# Nanobody variants against an L,D-transpeptidase from Clostridia bacterium

Target L,D-transpeptidase: MSRVVIQLSKAQLRIEKEDGTSLVFPVGVGRPDSPTRTGTFEIIGKETGVKRSAGTRTIYISMYGKICGIFGTAQARAVGRPTTRGCIAMLNKDIEVIYDMVDVGDMVEIIP

Starting nanobody (both chains numbered sequentially): EVQLVESGGGLVQAGGSLRLSCVASGIIDSSDVMAWYRQPPGNERDWVATILESITFYADSVKGRFTVSRDNAKNTLYLQMNSLEPEDTATYYCWDFNRKIWGQGTLVTVSS

Computed backbone of the complex, before any changes:
Amino acid sequence: MSRVVIQLSKAQLRIEKEDGTSLVFPVGVGRPDSPTRTGTFEIIGKETGVKRSAGTRTIYISMYGKICGIFGTAQARAVGRPTTRGCIAMLNKDIEVIYDMVDVGDMVEIIP
Amino acid sequence: EVQLVESGGGLVQAGGSLRLSCVASGIIDSSDVMAWYRQPPGNERDWVATILESITFYADSVKGRFTVSRDNAKNTLYLQMNSLEPEDTATYYCWDFNRKIWGQGTLVTVSS
Repeated sequence: MSRVVIQLSKAQLRIEKEDGTSLVFPVGVGRPDSPTRTGTFEIIGKETGVKRSAGTRTIYISMYGKICGIFGTAQARAVGRPTTRGCIAMLNKDIEVIYDMVDVGDMVEIIP
Repeated sequence: EVQLVESGGGLVQAGGSLRLSCVASGIIDSSDVMAWYRQPPGNERDWVATILESITFYADSVKGRFTVSRDNAKNTLYLQMNSLEPEDTATYYCWDFNRKIWGQGTLVTVSS
């Protein structure tokens, strides 16, 4: 349905709908010593009410048999820069938008 | 070539329980991501639950009532459904994310 592209060099997530509209959000990406892996990955799960954090949503992807995610954060300093151990951080207000635009089984492309 | 065959569906009264099975004809890797979906009459297929090894994810509508599990020695995926409601009426399918294959489906009807 929607096409999700995360560009690590820009610390940005772009989501394109079938109708041609697109949205762009800042994201936290992997630090240089723990980089986010590139490739095309499937969404395997979605959750609201994240267990141990201030995040409101999580979108889970399978990266070569390991689970990583796009997770919500309340920390504005966590996005737009390489702040994570490899998963993708989004502001809560932003992930709440894309959460309703993606389904389990959709693809996420991660590029340099 | 791996095939998936669901079983265990049937007619059950509201409040009841059922356990579904999905048997794979080939060996399932421990790294395989497996899921249950359901298709209510006249509707699209909806994601229900995902399992990777021992890690599980659930759609909000079934969380706390359904449990996904698997027995790798038997190449079998299970869905334990408790506290069934009429809204759970659907054809239930298993899905292998790695191989991109669907099972044939098993019908669950929950009567009031």

None of these binders has been made or assayed, so all structures and binding effects are predictions.

## p.Phe57Asn

What does p.Phe57Asn do in the nanobody's CDR2 loop?

It makes a far poorer predicted binder than the starting design, the first baseline. Phe57 lies against target Ile44, Tyr60 and Ile67, whereas the variant has no reliable placement. A small polar amide probably covers this hydrophobic patch badly.

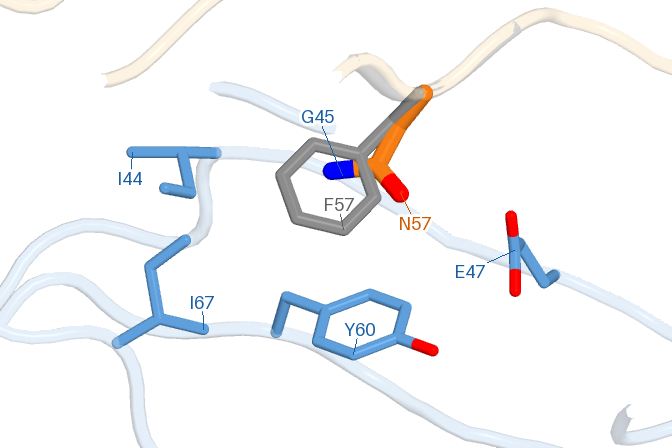
p.Phe57Asn laid onto the earlier pose, with the old side chain gray, the new one orange and target Ile44, Tyr60 and Ile67 blue. Only one of the repeated predictions is pictured each time, with dashes for its possible hydrogen bonds; the text follows the consensus of the predictions, so the two can differ.

## p.Ile55Phe

How does p.Ile55Phe, also in CDR2, compare?

This variant is a better predicted binder and becomes the baseline. Both side chains rest on target Ile67. The broader ring may fit more snugly, but it finds no new partner to explain the gain.

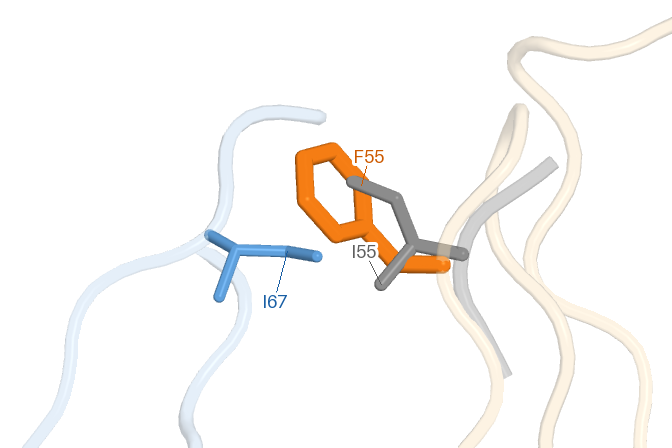
p.Ile55Phe beside target Ile67.

## p.Tyr58Glu and p.Phe97His

What follows from pairing p.Tyr58Glu in CDR2 with p.Phe97His in CDR3?

The result is a much poorer predicted binder, with no dependable pose. In the baseline, Tyr58 only grazes target Lys46, while Phe97 sits against target Glu42, Ile44 and Val104. Making that ring more polar is a plausible cause, though the mutations cannot be separated.

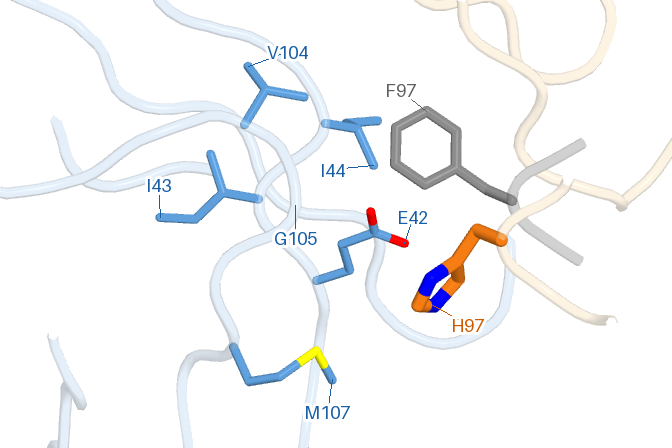
p.Phe97His near target Glu42, Ile44 and Val104.

## p.Val33Ile and p.Phe55Ser

How does p.Val33Ile in CDR1 fare alongside p.Phe55Ser?

Predicted binding is about unchanged, and the baseline stays. Ile33 meets target Ile44 as valine does, while Ser55 scarcely reaches target Ile67. Either the ring is dispensable here or the larger Ile33 offsets its loss.

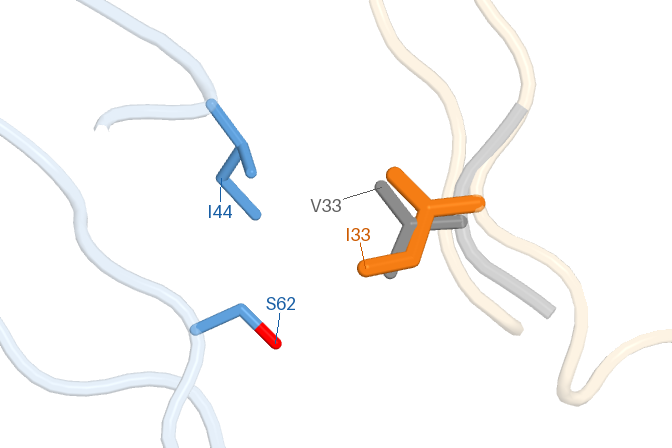
p.Val33Ile with target Ile44 and Ser62.

## p.Val33Ala and p.Phe97Ile

What if p.Val33Ala accompanies p.Phe97Ile?

Together they give a poorer predicted binder. Ala33 hardly reaches target Ile44, and Ile97 leaves it while keeping target Glu42 and Val104. Binder Leu52 also loses target Ile67. New contacts, including a hydrogen bond from binder Asn98 to target Glu42, apparently cannot repay the thinner hydrophobic packing.

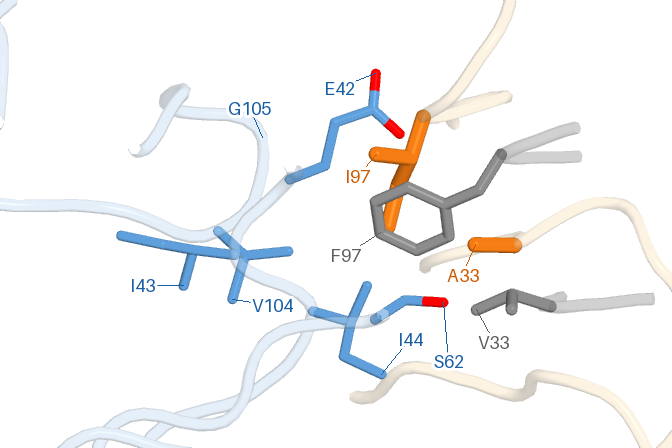
p.Phe97Ile and p.Val33Ala near target Glu42, Ile44 and Val104.

## p.Lys100Arg

Does p.Lys100Arg in CDR3 make a difference?

The variant is a comparable predicted binder and is not kept. Both side chains form a salt bridge with target Glu42, suggesting that either positive group serves.

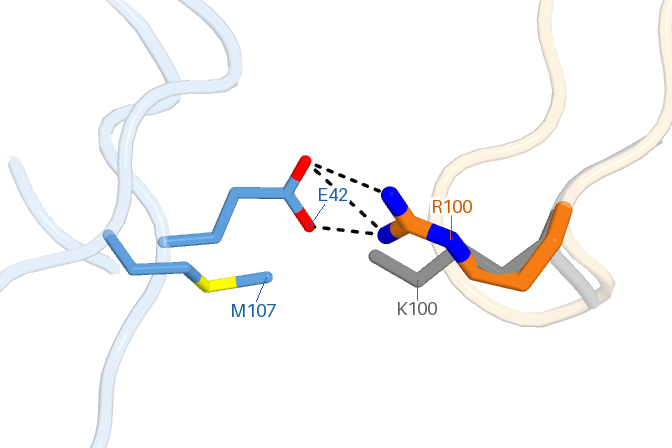
p.Lys100Arg with target Glu42 and Met107.

## p.Val33Ile and p.Leu52Lys

What happens when p.Val33Ile joins p.Leu52Lys in CDR2?

A better predicted binder emerges, and both mutations enter the baseline. Ile33 stays on target Ile44. Lys52 keeps leucine's contact with target Ile67 and adds a hydrogen bond to the backbone of target Gly65. Lysine's carbon chain can pack while its tip bonds, but neither mutation can be credited alone.

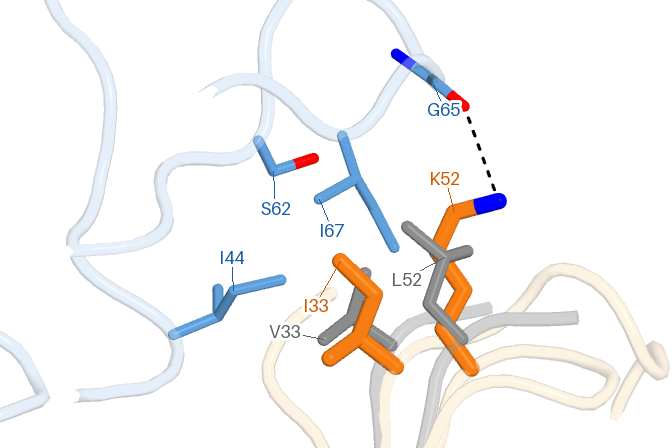
p.Leu52Lys and p.Val33Ile among target Ile44, Gly65 and Ile67.

## p.Thr50Phe and p.Phe55Ile

How do the CDR2 mutations p.Thr50Phe and p.Phe55Ile perform together?

They yield a far poorer predicted binder, whose position is uncertain. Baseline Thr50 touches target Ile44 and hydrogen-bonds to its backbone, and Phe55 covers target Ile67. Since the starting design accommodates Ile55, suspicion falls on Phe50, which is bulky and lacks threonine's hydroxyl.

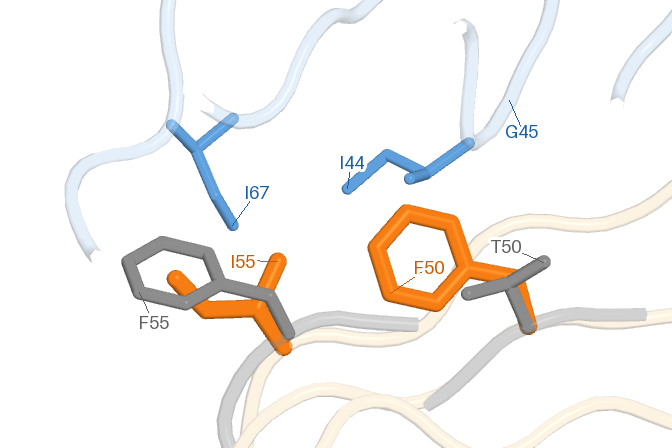
p.Thr50Phe and p.Phe55Ile laid onto the earlier pose, near target Ile44, Gly45 and Ile67.

## p.Phe97Trp

What does a larger ring, p.Phe97Trp, bring?

It brings a much poorer predicted binder. Trp97 retains target Glu42, Ile44 and Val104 and even hydrogen-bonds to Glu42. However, binder Lys52 loses its bond to target Gly65, and binder Lys63 its salt bridge with target Glu47. The extra bulk may nudge the whole interface.

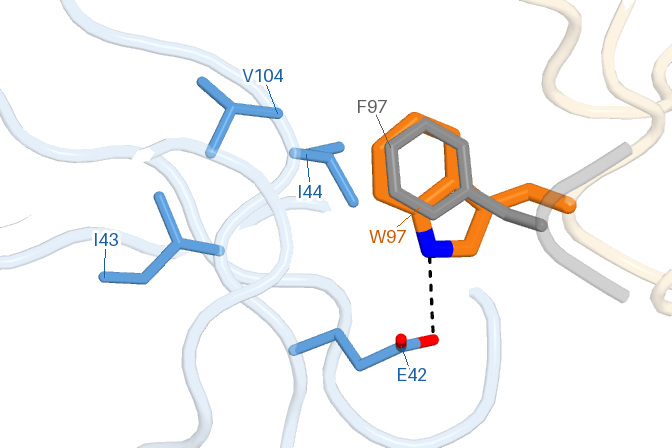
p.Phe97Trp with target Glu42, Ile44 and Val104.

## p.Phe97Leu

And the aliphatic p.Phe97Leu?

This too is a far poorer predicted binder. Leu97 holds onto target Glu42 but loses Ile44 and Val104. Hydrophobicity seems insufficient without the ring's reach and flat shape.

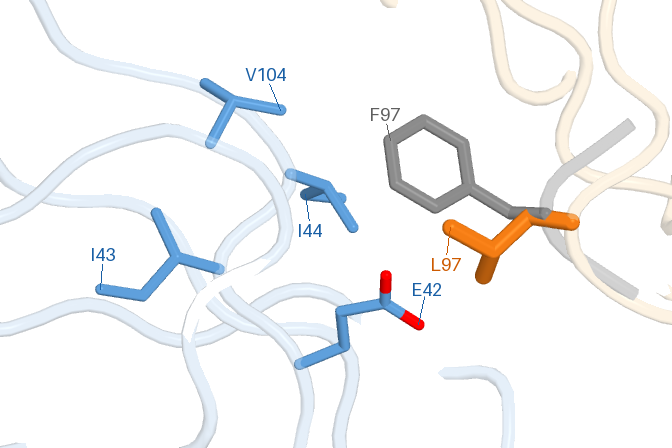
p.Phe97Leu near target Glu42, Ile44 and Val104.

## p.Phe97Asn

Where does the polar p.Phe97Asn lead?

It leads to a much poorer predicted binder. The pose shifts, and Asn97 meets target Gly105 instead of phenylalanine's partners. Binder Ile33 leaves target Ile44, and binder Lys52 trades target Gly65 and Ile67 for a salt bridge with Glu42. The ring probably helps hold the nanobody in place.

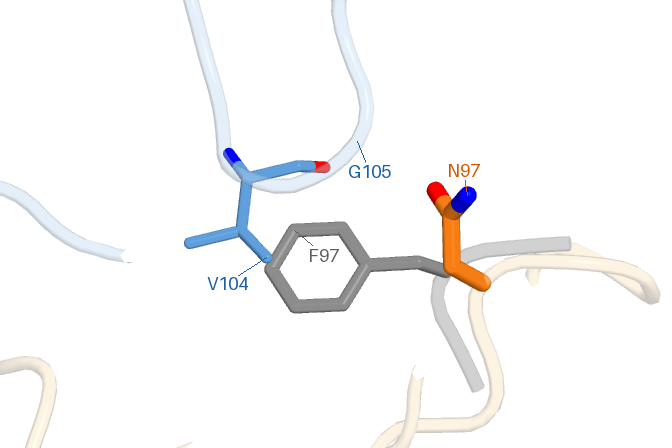
p.Phe97Asn near target Val104 and Gly105, with the old binder laid onto the new pose.

## p.Phe97Val

How does the compact p.Phe97Val compare?

Again the variant is a far poorer predicted binder. Val97 merely brushes target Glu42 and Ile44, and binder Lys63 loses its salt bridge with target Glu47. Valine appears too short to span the site.

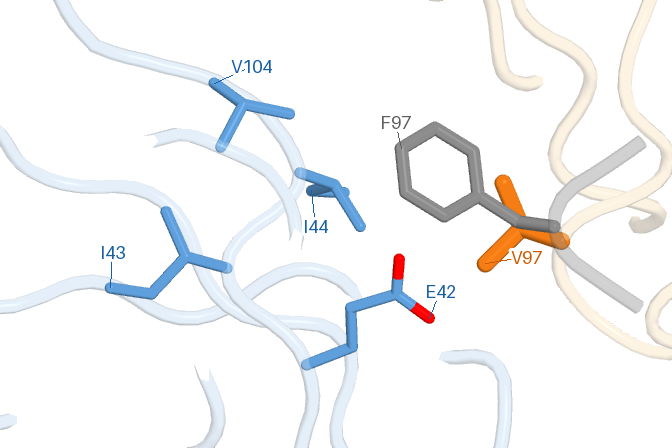
p.Phe97Val near target Glu42, Ile44 and Val104.

## p.Phe55Gly and p.Lys100Arg

What comes of combining p.Phe55Gly with p.Lys100Arg?

The pair makes a much poorer predicted binder that finds no trustworthy pose. Arg100 alone preserves the bridge to target Glu42 in an earlier baseline, so Gly55 is the likelier cause. Glycine offers target Ile67 no side chain and, unlike serine, may leave CDR2 too flexible.

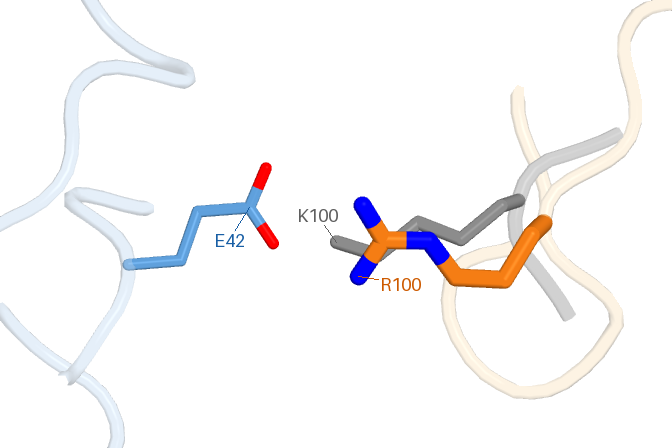
p.Lys100Arg laid onto the earlier pose, beside target Glu42.

## p.Lys52Phe

What is the effect of p.Lys52Phe?

It is neither a better nor a poorer predicted binder, so Lys52 stays. Phe52 keeps target Ile67 but gives up the hydrogen bond to target Gly65. That bond therefore seems optional, at least when a ring supplies the packing.

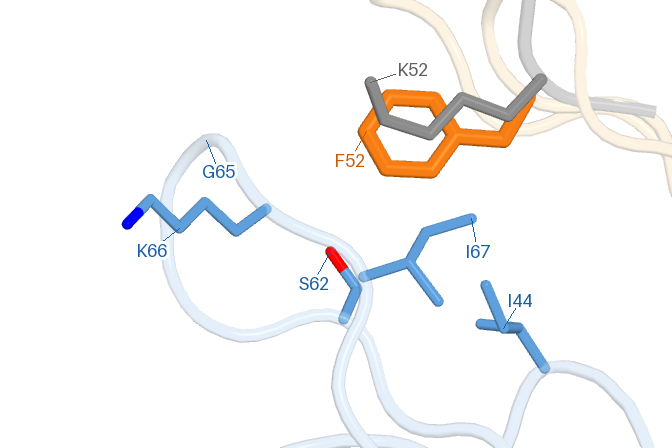
p.Lys52Phe with target Gly65 and Ile67.

## p.Ile33Phe

How does CDR1 respond to p.Ile33Phe?

The variant is a far poorer predicted binder. Phe33 keeps target Ile44 and also reaches Ser62 and Ile67. Crowding is possible, but the contacts alone do not explain the decline.

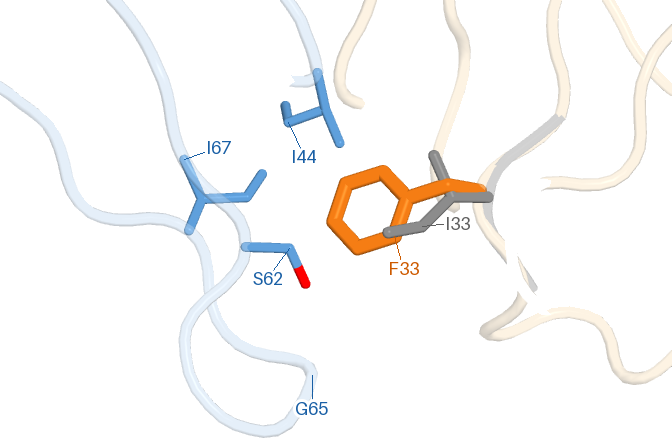
p.Ile33Phe among target Ile44, Ser62 and Ile67.

## p.Ser54Asp and p.Phe57Ile

What do p.Ser54Asp and p.Phe57Ile do in CDR2?

They produce a better predicted binder, which becomes the baseline. Neither Ser54 nor Asp54 contacts the target consistently. In the outgoing baseline, Phe57 touches target Gly45, Tyr60 and Ile67; Ile57 exchanges Ile67 for Glu47, and binder Phe55 now reaches target Tyr60. The smaller hydrophobic side chain may let the loop settle, although Asp54 could contribute indirectly.

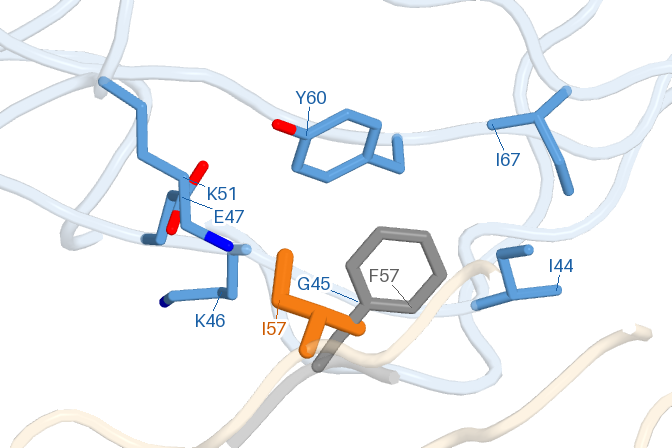
p.Phe57Ile with target Gly45, Glu47, Tyr60 and Ile67.

## p.Ile57Lys

What does a positive charge, p.Ile57Lys, do here?

It gives a much poorer predicted binder with no convincing pose. Although target Glu47 is nearby, Ile57 also lies against target Gly45 and Tyr60. As with asparagine, a polar group probably suits this packed position badly.

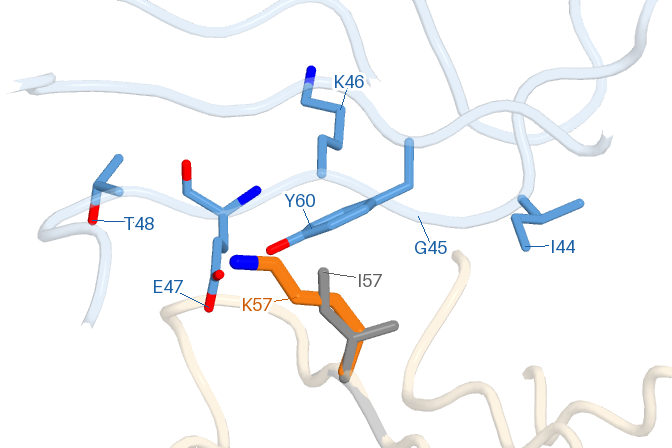
p.Ile57Lys laid onto the earlier pose, near target Gly45, Glu47 and Tyr60.

## p.Ile33Gln

How does p.Ile33Gln fare?

A far poorer predicted binder results, docked in a different way. Gln33 leaves target Ile44 for Lys66 and Ile67, hydrogen-bonding to the latter's backbone. The original arrangement seems to favor a compact hydrophobic side chain here.

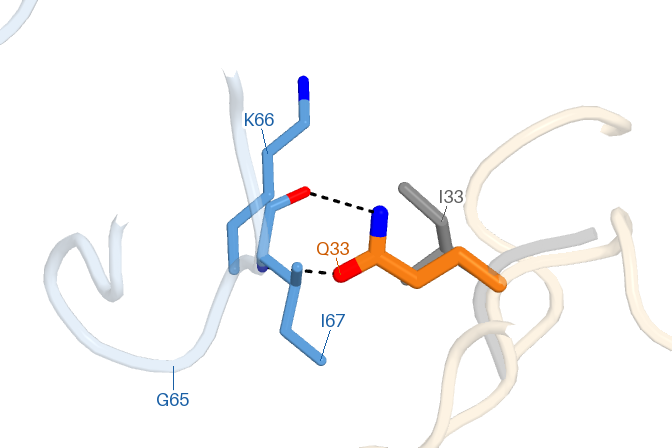
p.Ile33Gln near target Gly65, Lys66 and Ile67, with the old binder laid onto the new pose.

## p.Phe55Leu

What changes with p.Phe55Leu?

The variant is an equivalent predicted binder, and Phe55 stays. Leu55 covers target Tyr60 and Ile67 as the ring does, though binder Asp60 no longer packs against target Thr48. Aromaticity appears unnecessary at this position.

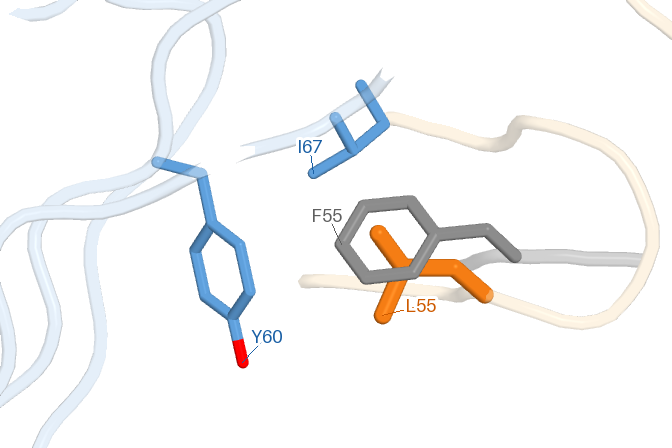
p.Phe55Leu with target Tyr60 and Ile67.

## What the target wants from a binder

The best design carries p.Val33Ile, p.Leu52Lys, p.Ser54Asp, p.Ile55Phe and p.Phe57Ile. It is a far better predicted binder than the starting nanobody, with a confidently modelled interface.

Final nanobody: EVQLVESGGGLVQAGGSLRLSCVASGIIDSSDIMAWYRQPPGNERDWVATIKEDFTIYADSVKGRFTVSRDNAKNTLYLQMNSLEPEDTATYYCWDFNRKIWGQGTLVTVSS

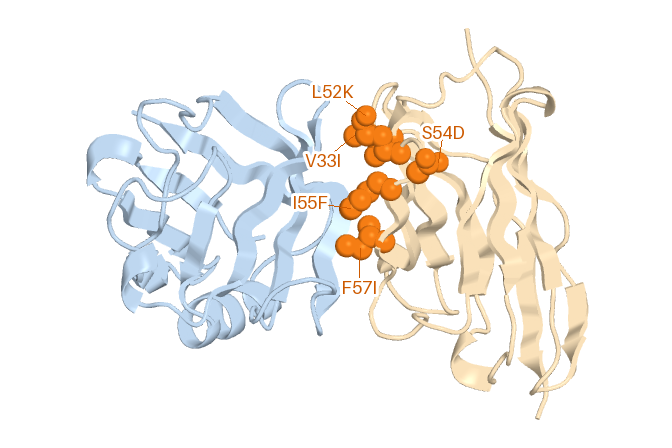
The final complex, with the target pale blue, the binder pale orange and side chains differing from the start as orange spheres.

The predictions favor closely fitted hydrophobic cover over the target's strands, especially Ile44, Tyr60 and Ile67. Binder position 97 wants phenylalanine across target Glu42, Ile44 and Val104, with larger, smaller and polar replacements all faring worse. Position 33 suits isoleucine or valine against target Ile44, and position 57 suits isoleucine or phenylalanine against target Tyr60. Thr50, bonded to the backbone of target Ile44, is best retained, though the evidence comes from a paired mutation. Around target Ile67 there is more freedom: binder position 52 accepts lysine or phenylalanine, and position 55 phenylalanine or leucine.

Polar contacts border this core. Binder position 100 pairs with target Glu42 as lysine or arginine. In the framework, which is never varied, Lys63 bridges to target Glu47, Asp60 hydrogen-bonds to target Thr48 and Tyr99, and Trp47 lies against target Gly45, Lys46 and Val104.

The predictions argue against polar side chains at binder positions 33, 57 and 97, a ring at 33 and probably at 50, and probably glycine at 55. They also give no reason to pursue extra contacts at the expense of the core's fit.